The target was a DUF1018 domain-containing protein from Acetobacteraceae.

Target sequence: MRHSRQDQKRLLALVHIAKKDLALEDESYRSLLHRIAGQNSARGMTEKQLNDVLAEFKRLGWEKSPRKKRYVAANRASVRKIFVLWGSLRDHLACKGSRAGLRVFVERMTGVSDPNFLDDQKAQQVIEALKAMQKRKRA

Starting antibody Fv, with heavy (HC) and light (LC) chains each numbered sequentially: VH: QITLKESGPTLVKPTQTLTLTCTFSGFSVNSLVLFVSWIRQPPGKALEWLASINFFNFTNNNPSLKSRLTVTKDTSKNQVVLTMTNMDPVDTATYYCARADPGNVMLFGLDVWGQGTLVTVSS VL: DIQMTQSPSSLSTSVGDRVTITCRASQGISDFLAWYQQKPGKAPKLLIYAASSLQSGVASRFSGSGSGTDFTFTISSLQPEDVATYFCQQGYGRPETFGQGTKLEIK

Folding the sequences together gives this model.
């Protein structure tokens, strides 16, 4: 138990490093924390909760390398196109084009919990699905 | 008119593998917005989500059952197929397939259900 | 897993009465909640999606509200054909769990 405070500090630092390495926007980061641990801040999390958060970061492509870039670059053009298509469907979506709605859609389509972490193939799949939804609304 | 119909054996012995098919009419399993779930309901009990599959063959399985479940598509027959291994009497339930409305993007509401098929697991 | 707890487990009331059923999630699920009606021997029927949006073809006496963890389903004036079991389902996380159900009967 005495060493748990030091381990907690180490894990918290890794969570902050992972946030930076993955270039997470605050909203995406808080959403991930809430999904994994039910909290919107890593402060006060148990070692188990912090390890669960780190496991999710590793699933998203983060590796512990303080000097090397391991950024799994979201295809910026593809991700922007996803947000544009999602926004164009706003009035036809039950979630009114919310970011939470987009996260749920993307996760159900690809298993990836944040659109910013889609690889090129998965981003294209999401784009194709959104275009198909758009075409049906016109018909 | 979109309809789904489950078919397969109604009686299975313990340890056997269950294979159920969900046949679509009025909707193609090749739709880019296909999203289909399998759900079961033991007699008198709550509904339990089992698994889902989309057009790109991405599947999600209930973690408590994931090693037992496989979901695939058979495009030639316009079907989605559930396979569940090592059946046990506690798996006795009515099995449903259902889809989410691709045009409304409800993301999680299941708007079309099959009639369901009762599967009894008994020695 | 996100646990969904419905209350009450059963309810007996009179035609014309207002019916209220609640559903509580073990963690925040935003508005990703659906309500279903299930009559004996039948598949569930979707009534409400996105916590408060009425499914096409569903009577206006049915409504839903809530966000986060606490959700309410209401029948404004109970009709004889509303005798059924009602279920909530969260769509926020996997597995997409259901509540245990509320059996609604008429006195």
């Amino acid at each position: 138990m005495r060493h748990s405070r030091q381990d907690q500090k180490r894990l918290l630092a890794l969570v902050h490093i992972a946030k930076k390495d993955l270039a997470l926007e605050d909203e995406s980061y808080r959403s991930l924390l809430h999904r994994i641990a039910g909290q919107n801040s890593a402060r006060g999390m148990t070692e188990k909760q912090l390890n669960d958060v780190l496991a999710e970061f590793k699933r998203l492509g983060w590796e512990k390398s303080p000097r090397k870039k391991r950024y799994v670059a979201a295809n910026r053009a593809s991700v922007r196109k996803i947000f544009v298509l999602w926004g164009s469907l706003r009035d036809h979506l039950a979630c009114k084009g919310s970011r939470a709605g987009l996260r749920v859609f993307v996760e159900r389509m690809t298993g990836v919990s944040d659109p910013n972490f889609l690889d090129d193939q998965k981003a294209q799949q999401v784009i194709e699905a959104l275009k198909a939804m758009q075409k049906r609304k016109r018909a | 008119q979109i309809t789904l119909k489950e078919s397969g054996p109604t009686l299975v012995k313990p340890t056997q593998t269950l294979t159920l098919t969900c046949t679509f009419s009025g909707f193609s399993v090749n739709s880019l917005v296909l999203f289909v779930s399998w759900i079961r309901q033991p007699p008198g009990k709550a509904l339990e989500w089992l698994a889902s599959i989309n057009f790109f063959n991405f599947t999600n399985n209930n973690p408590s059952l994931k090693s037992r479940l496989t979901v695939t598509k058979d495009t030639s027959k316009n079907q989605v197929v559930l396979t569940m291994t090592n059946m046990d009497p506690v798996d006795t339930a009515t099995y449903y397939c259902a889809r989410a409305d691709p045009g409304n993007v409800m993301l999680f509401g299941l708007d079309v259900w099959g009639q369901g098929t009762l599967v009894t697991v008994s020695s | 897993d996100i646990q969904m707890t419905q209350s009450p487990s059963s309810l007996s009331t009179s035609v014309g009465d207002r019916v209220t059923i609640t559903c509580r999630a073990s963690q925040g699920i935003s508005d990703f909640l659906a309500w279903y009606q299930q009559k004996p021997g039948k598949a569930p029927k979707l009534l409400i999606y996105a916590a408060s949006s009425l499914q096409s073809g569903v009577a206006s006496r049915f409504s839903g509200s809530g966000s986060g963890t606490d959700f309410t389903f209401t029948i404004s004036s109970l009709q004889p054909e509303d005798v059924a079991t009602y279920f909530c389902q969260q769509g926020y996380g996997r597995p997409e769990t259901f509540g245990q159900g509320t059996k609604l009967e008429i006195k």

All structures and binding effects described here came from computation, and none was measured.

## Mutant 1: HC L32P

Introduced into the starting antibody, HC L32P was predicted to be neutral for binding. Leucine at this CDR-H1 position rested against target A132, and proline kept that contact, suggesting that either aliphatic side chain could serve. Elsewhere, LC Y92 lost its backbone hydrogen bond to target R103. The substitution was not kept.

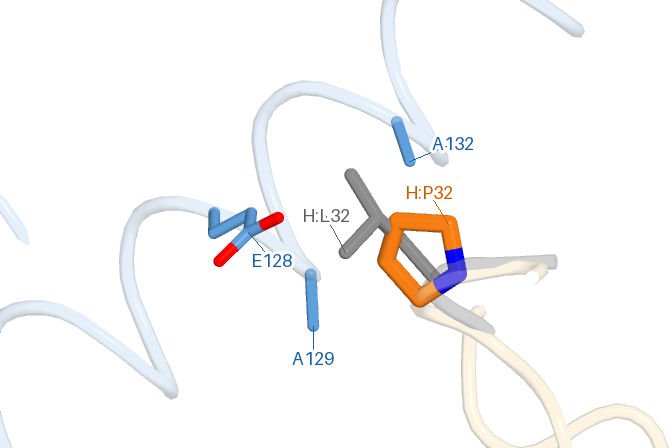
HC L32P, with the old side chain in gray, the new one in orange, and target E128, A129 and A132 in blue. These views use one predicted model apiece and draw its polar contacts as dashes; the description keeps to bonds found in a majority of the models.

## Mutant 2: HC F56Y, F58Y and N104D

Carrying HC F56Y, F58Y and N104D, the modelled complex appeared more stable than the starting one. In CDR-H2, Y56 preserved the ring's packing against target M109 and Q125 and added hydrogen bonds to E128 and the Q125 backbone. HC Y58 stayed against target T110 and G111 but left M109.

In CDR-H3, N104 had only grazed target H92, whereas D104 formed a salt bridge with target K137. The new polar contacts probably helped, though no substitution was tested alone. All three were carried forward.

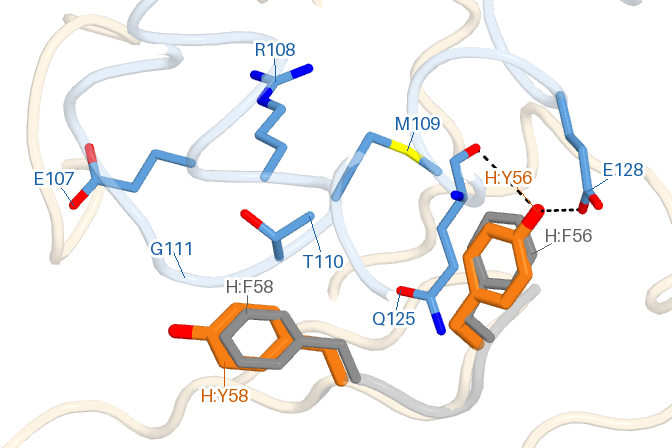
HC F56Y and F58Y, with target residues including M109, T110, G111, Q125 and E128.

## Mutant 3: HC V33L

Judged against the best design so far, the HC V33L mutant had a firmer predicted hold on the target. Valine at this CDR-H1 position had contacted target M133, while leucine reached A129 and A132 as well. Neighboring HC L32 also gained contact with target A129. The longer side chain likely covered this nonpolar helix face more fully, and it was kept.

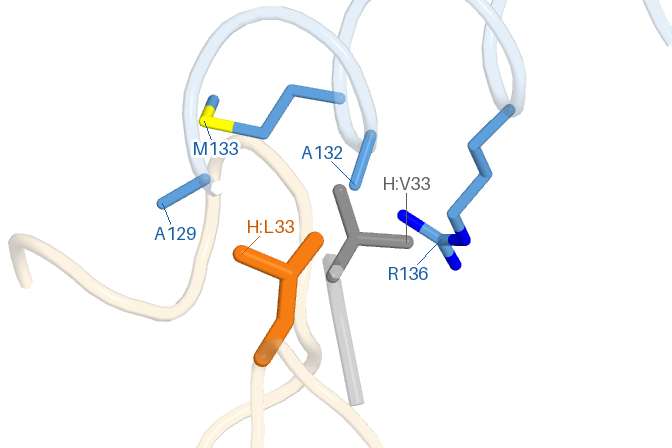
HC V33L beside target A129, A132, M133 and R136.

## Mutant 4: HC G103E and V105L, LC D31S and R94Y

The form combining HC G103E and V105L with LC D31S and R94Y was predicted to perform better than the best design so far. In CDR-H3, G103 had hardly met the target, but E103 made salt bridges with target R136 and K137, plus a backbone hydrogen bond to K137. HC V105 had lacked a stable contact, whereas L105 nestled against hydrophobic target residues W86, L93, F105 and M133.

LC S31, in CDR-L1, gave up marginal contacts with target A94 and C95. LC Y94, in CDR-L3, still lay against target E107 but lacked arginine's salt bridge. HC L32 and L33 also lost some packing. The CDR-H3 gains offered a plausible explanation, but the credit belonged to the set, and all four were carried forward.

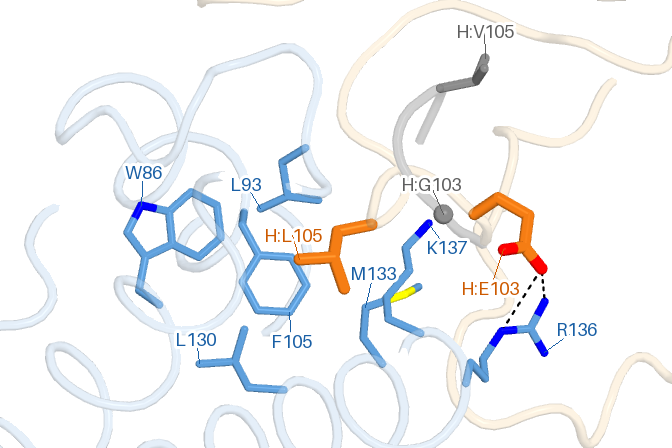
HC V105L and G103E with target W86, L93, F105, M133, R136 and K137, the old binder overlaid on the new pose.

## Mutant 5: HC L32Y

With HC L32Y in place, the antibody was expected to bind worse than the best design so far. Leucine had rested on target E128 and A129. Tyrosine instead lay against A132 and R136 and hydrogen-bonded to the latter. Meanwhile HC L33 lost target A129 and HC L105 lost target W86, so the bulky ring may have disturbed more than it added. Leucine stayed.

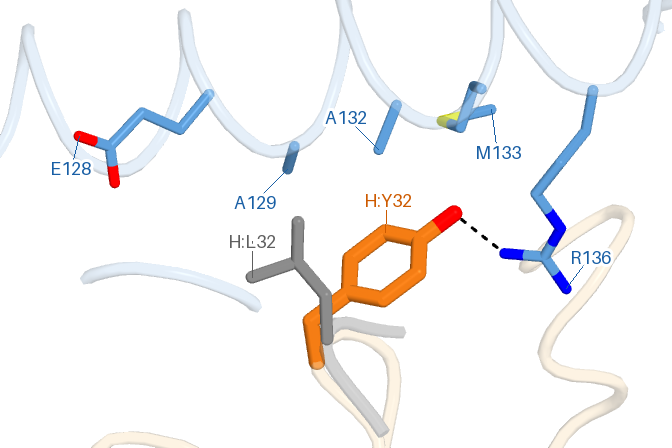
HC L32Y with target E128, A129, A132, M133 and R136.

## Mutant 6: HC D104L and L105I, LC Y92V

Introduced together, HC D104L, HC L105I and LC Y92V were a predicted setback relative to the best design so far. HC D104 had by then been hydrogen-bonding to the target A94 backbone, and the LC Y92 backbone to target R103. Neither replacement held a lasting contact.

HC I105 left the hydrophobic patch for target R108, and the salt bridge to target R136 passed from HC E103 to HC D101. Isoleucine branches closer to the backbone than leucine and may have fitted the patch poorly, though its effect was not isolated. The set was dropped.

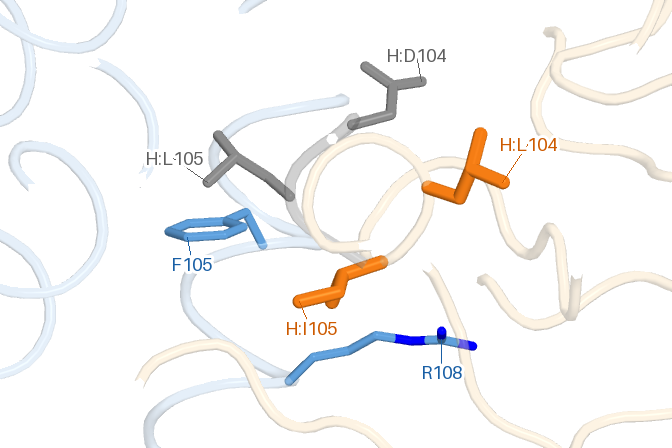
HC L105I and D104L with target F105 and R108, the old binder overlaid on the new pose.

## Mutant 7: HC L33G, Y56F and L107S

Carrying HC L33G, Y56F and L107S, the modelled complex appeared far less stable than the best design so far. Each substitution removed something: HC G33 no longer reached target A129, HC F56 lacked the hydroxyl that bonded to target E128, and S107 in CDR-H3 lost leucine's packing against target V104 and F105. HC L105 also withdrew from target W86 and L93. New packing by HC M106 apparently could not compensate, and none of the three was kept.

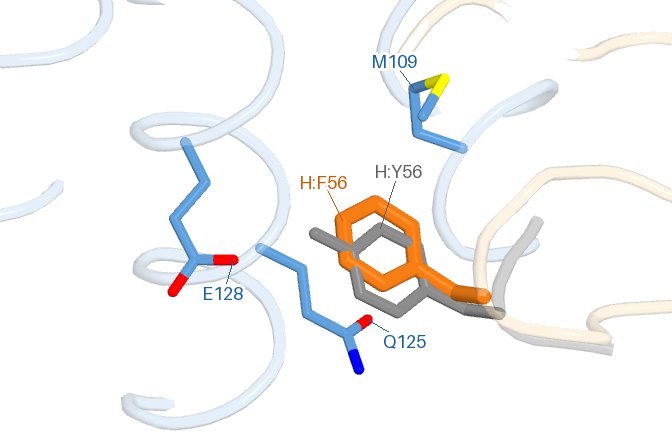
HC Y56F beside target M109, Q125 and E128.

## Mutant 8: LC E96D

Judged against the best design so far, the LC E96D mutant's predicted hold was neither firmer nor looser. Both acids at this CDR-L3 position formed a salt bridge with target R108, which suggested that the pairing tolerated a side chain one carbon shorter. Glutamate was retained.

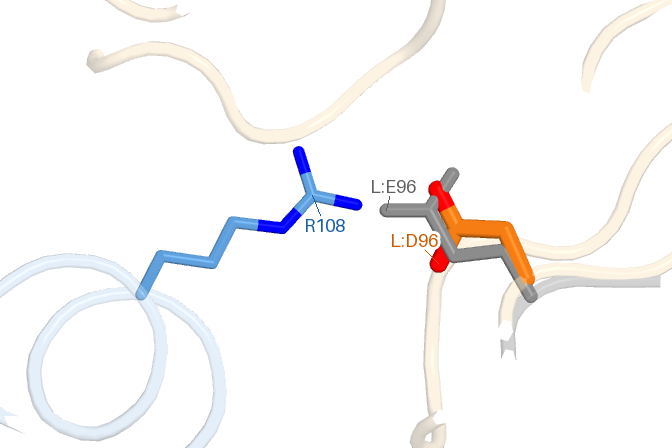
LC E96D beside target R108.

## Mutant 9: HC F35W and N54Y, LC Y92W

The form with HC F35W, HC N54Y and LC Y92W was predicted to perform far worse than the best design so far. W35 in CDR-H1 kept contact with target R108 and added F105. In CDR-H2, N54 had hydrogen-bonded to the backbone of target R108 and M109, but Y54 merely leaned on R108. LC W92 traded its backbone bond to target R103 for packing against A100 and V104.

The antibody also shifted on the target, perhaps because three enlarged side chains could not fit the earlier arrangement. The set was discarded.

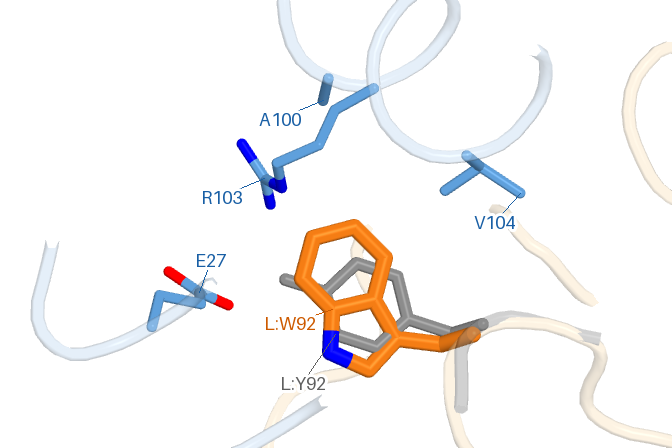
LC Y92W with target E27, A100, R103 and V104, the old binder overlaid on the new pose.

## Mutant 10: HC D104E

With HC D104E in place, the antibody was expected to bind about as well as the best design so far. Glutamate reproduced aspartate's hydrogen bond to the target A94 backbone, and its extra length seemed to offer nothing further. Aspartate stayed.

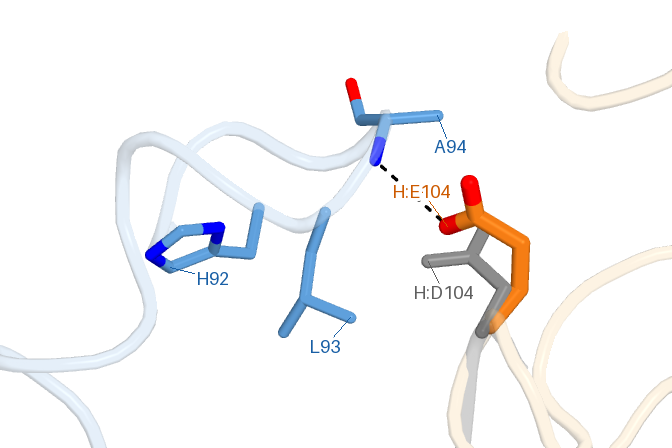
HC D104E with target H92, L93 and A94.

## Mutant 11: HC F35N

Introduced into the best design so far, HC F35N was a setback for predicted binding. The phenyl ring had lain against target R108, which the smaller, polar asparagine only brushed. HC E103 also lost its salt bridge to target K137, and HC M106 replaced HC L105 against target W86 and L93. The ring may therefore have both supported the arginine and helped position CDR-H3. Phenylalanine was retained.

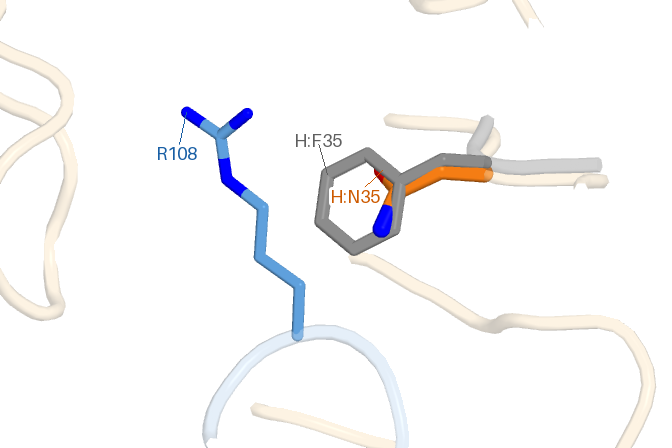
HC F35N beside target R108.

## Mutant 12: HC F35Q

Carrying HC F35Q, the modelled complex appeared less stable than the best design so far. Although longer than asparagine, glutamine also scarcely reached target R108. HC E103 lost its salt bridge to target R136, and HC L105 lost target M133. Two amides faring worse pointed to a preference for the aromatic ring, which stayed.

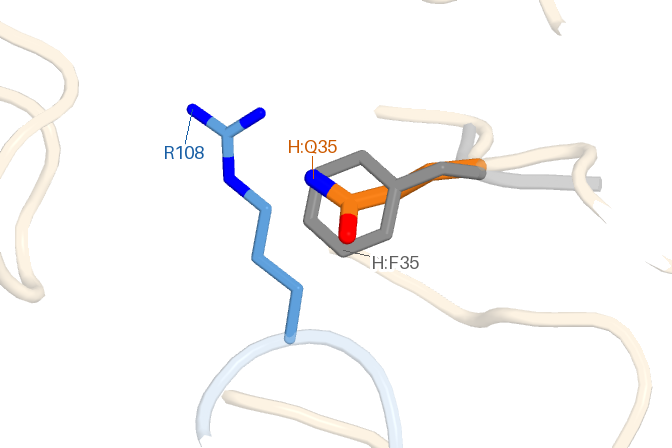
HC F35Q beside target R108.

## Mutant 13: HC N54M, P102V and D104S, LC Y92E

Judged against the best design so far, the mutant with HC N54M, P102V and D104S plus LC Y92E had a much looser predicted hold. HC M54 touched target R108 and M109 without asparagine's hydrogen bonds, HC S104 lost the bond to target A94, and HC E103 lost both links to target K137.

There were gains too. HC V102 met target F105 and M109, where proline had only skimmed M133 and R136, and LC E92 added a salt bridge to target R103. The losses presumably outweighed these, and the set was dropped.

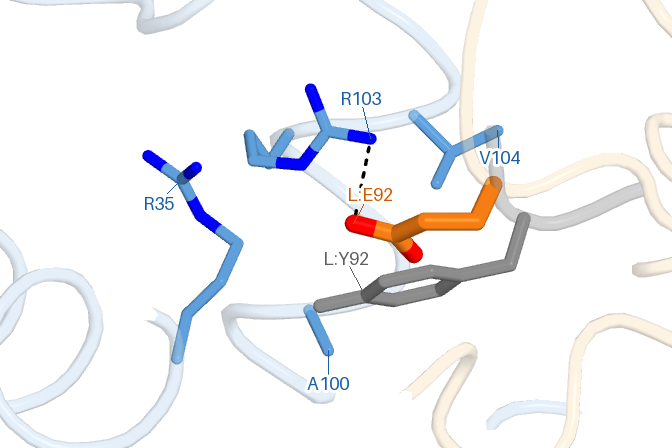
LC Y92E with target R35, A100, R103 and V104.

## Mutant 14: HC L32G and L107Q, LC Y49N and Y92V

With HC L32G and L107Q and LC Y49N and Y92V in place, the antibody was expected to bind far worse than the best design so far. Previously, HC L32 had contacted target E128 and A129, HC L107 target V104 and F105, framework residue LC Y49 target A94, and the LC Y92 backbone target R103. The mutant could not be placed reliably on the target, so no new contacts could explain the result. Loss of nonpolar surface was a possible cause. None of the four was kept.

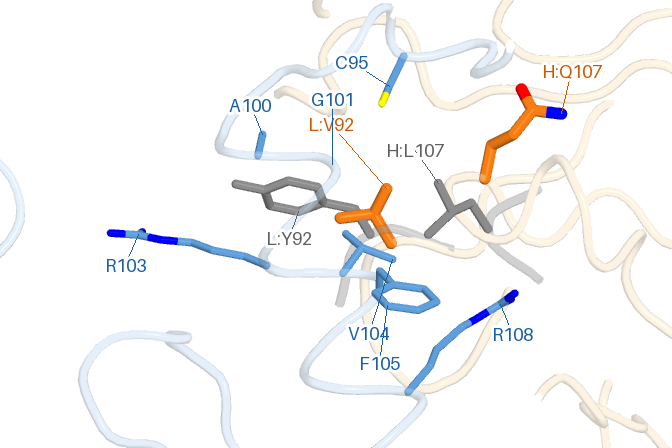
HC L107Q and LC Y92V, with target residues including R103, V104 and F105.

## What the predictions favored

Mutant 4, which included the substitutions of mutants 2 and 3, was the best overall. It was predicted to bind far better than the starting antibody, with moderate confidence in the modelled interface.

Final sequence: VH: QITLKESGPTLVKPTQTLTLTCTFSGFSVNSLLLFVSWIRQPPGKALEWLASINFYNYTNNNPSLKSRLTVTKDTSKNQVVLTMTNMDPVDTATYYCARADPEDLMLFGLDVWGQGTLVTVSS VL: DIQMTQSPSSLSTSVGDRVTITCRASQGISSFLAWYQQKPGKAPKLLIYAASSLQSGVASRFSGSGSGTDFTFTISSLQPEDVATYFCQQGYGYPETFGQGTKLEIK

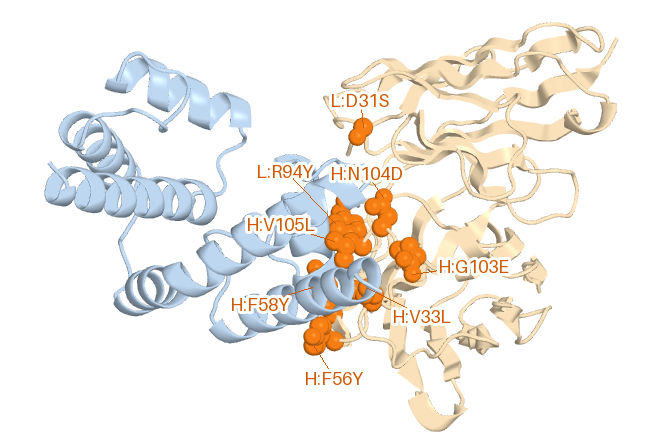
The final complex, with the target pale blue, the binder pale orange, and side chains that differ from the start as orange spheres.

For the target's nonpolar surfaces, the predictions favored leucines: HC L33 on the helix bearing target A129, HC L105 against target W86, L93, F105 and M133, and HC L107 on target V104 and F105. They also favored acids opposite basic residues, with HC E103 facing target R136 and K137 and either acid at LC 96 facing target R108. Phenylalanine at HC 35 suited that same arginine. Hydrogen bonds came from HC N54, HC Y56 and either acid at HC 104.

The predictions disfavored amides at HC 35 and tyrosine at HC 32. Combinations that stripped away contacting leucines or replaced HC N54 with a larger side chain fared worst. The preferences at HC 54, 56, 103, 105 and 107 rested on combined substitutions, so they were less certain than those tested singly.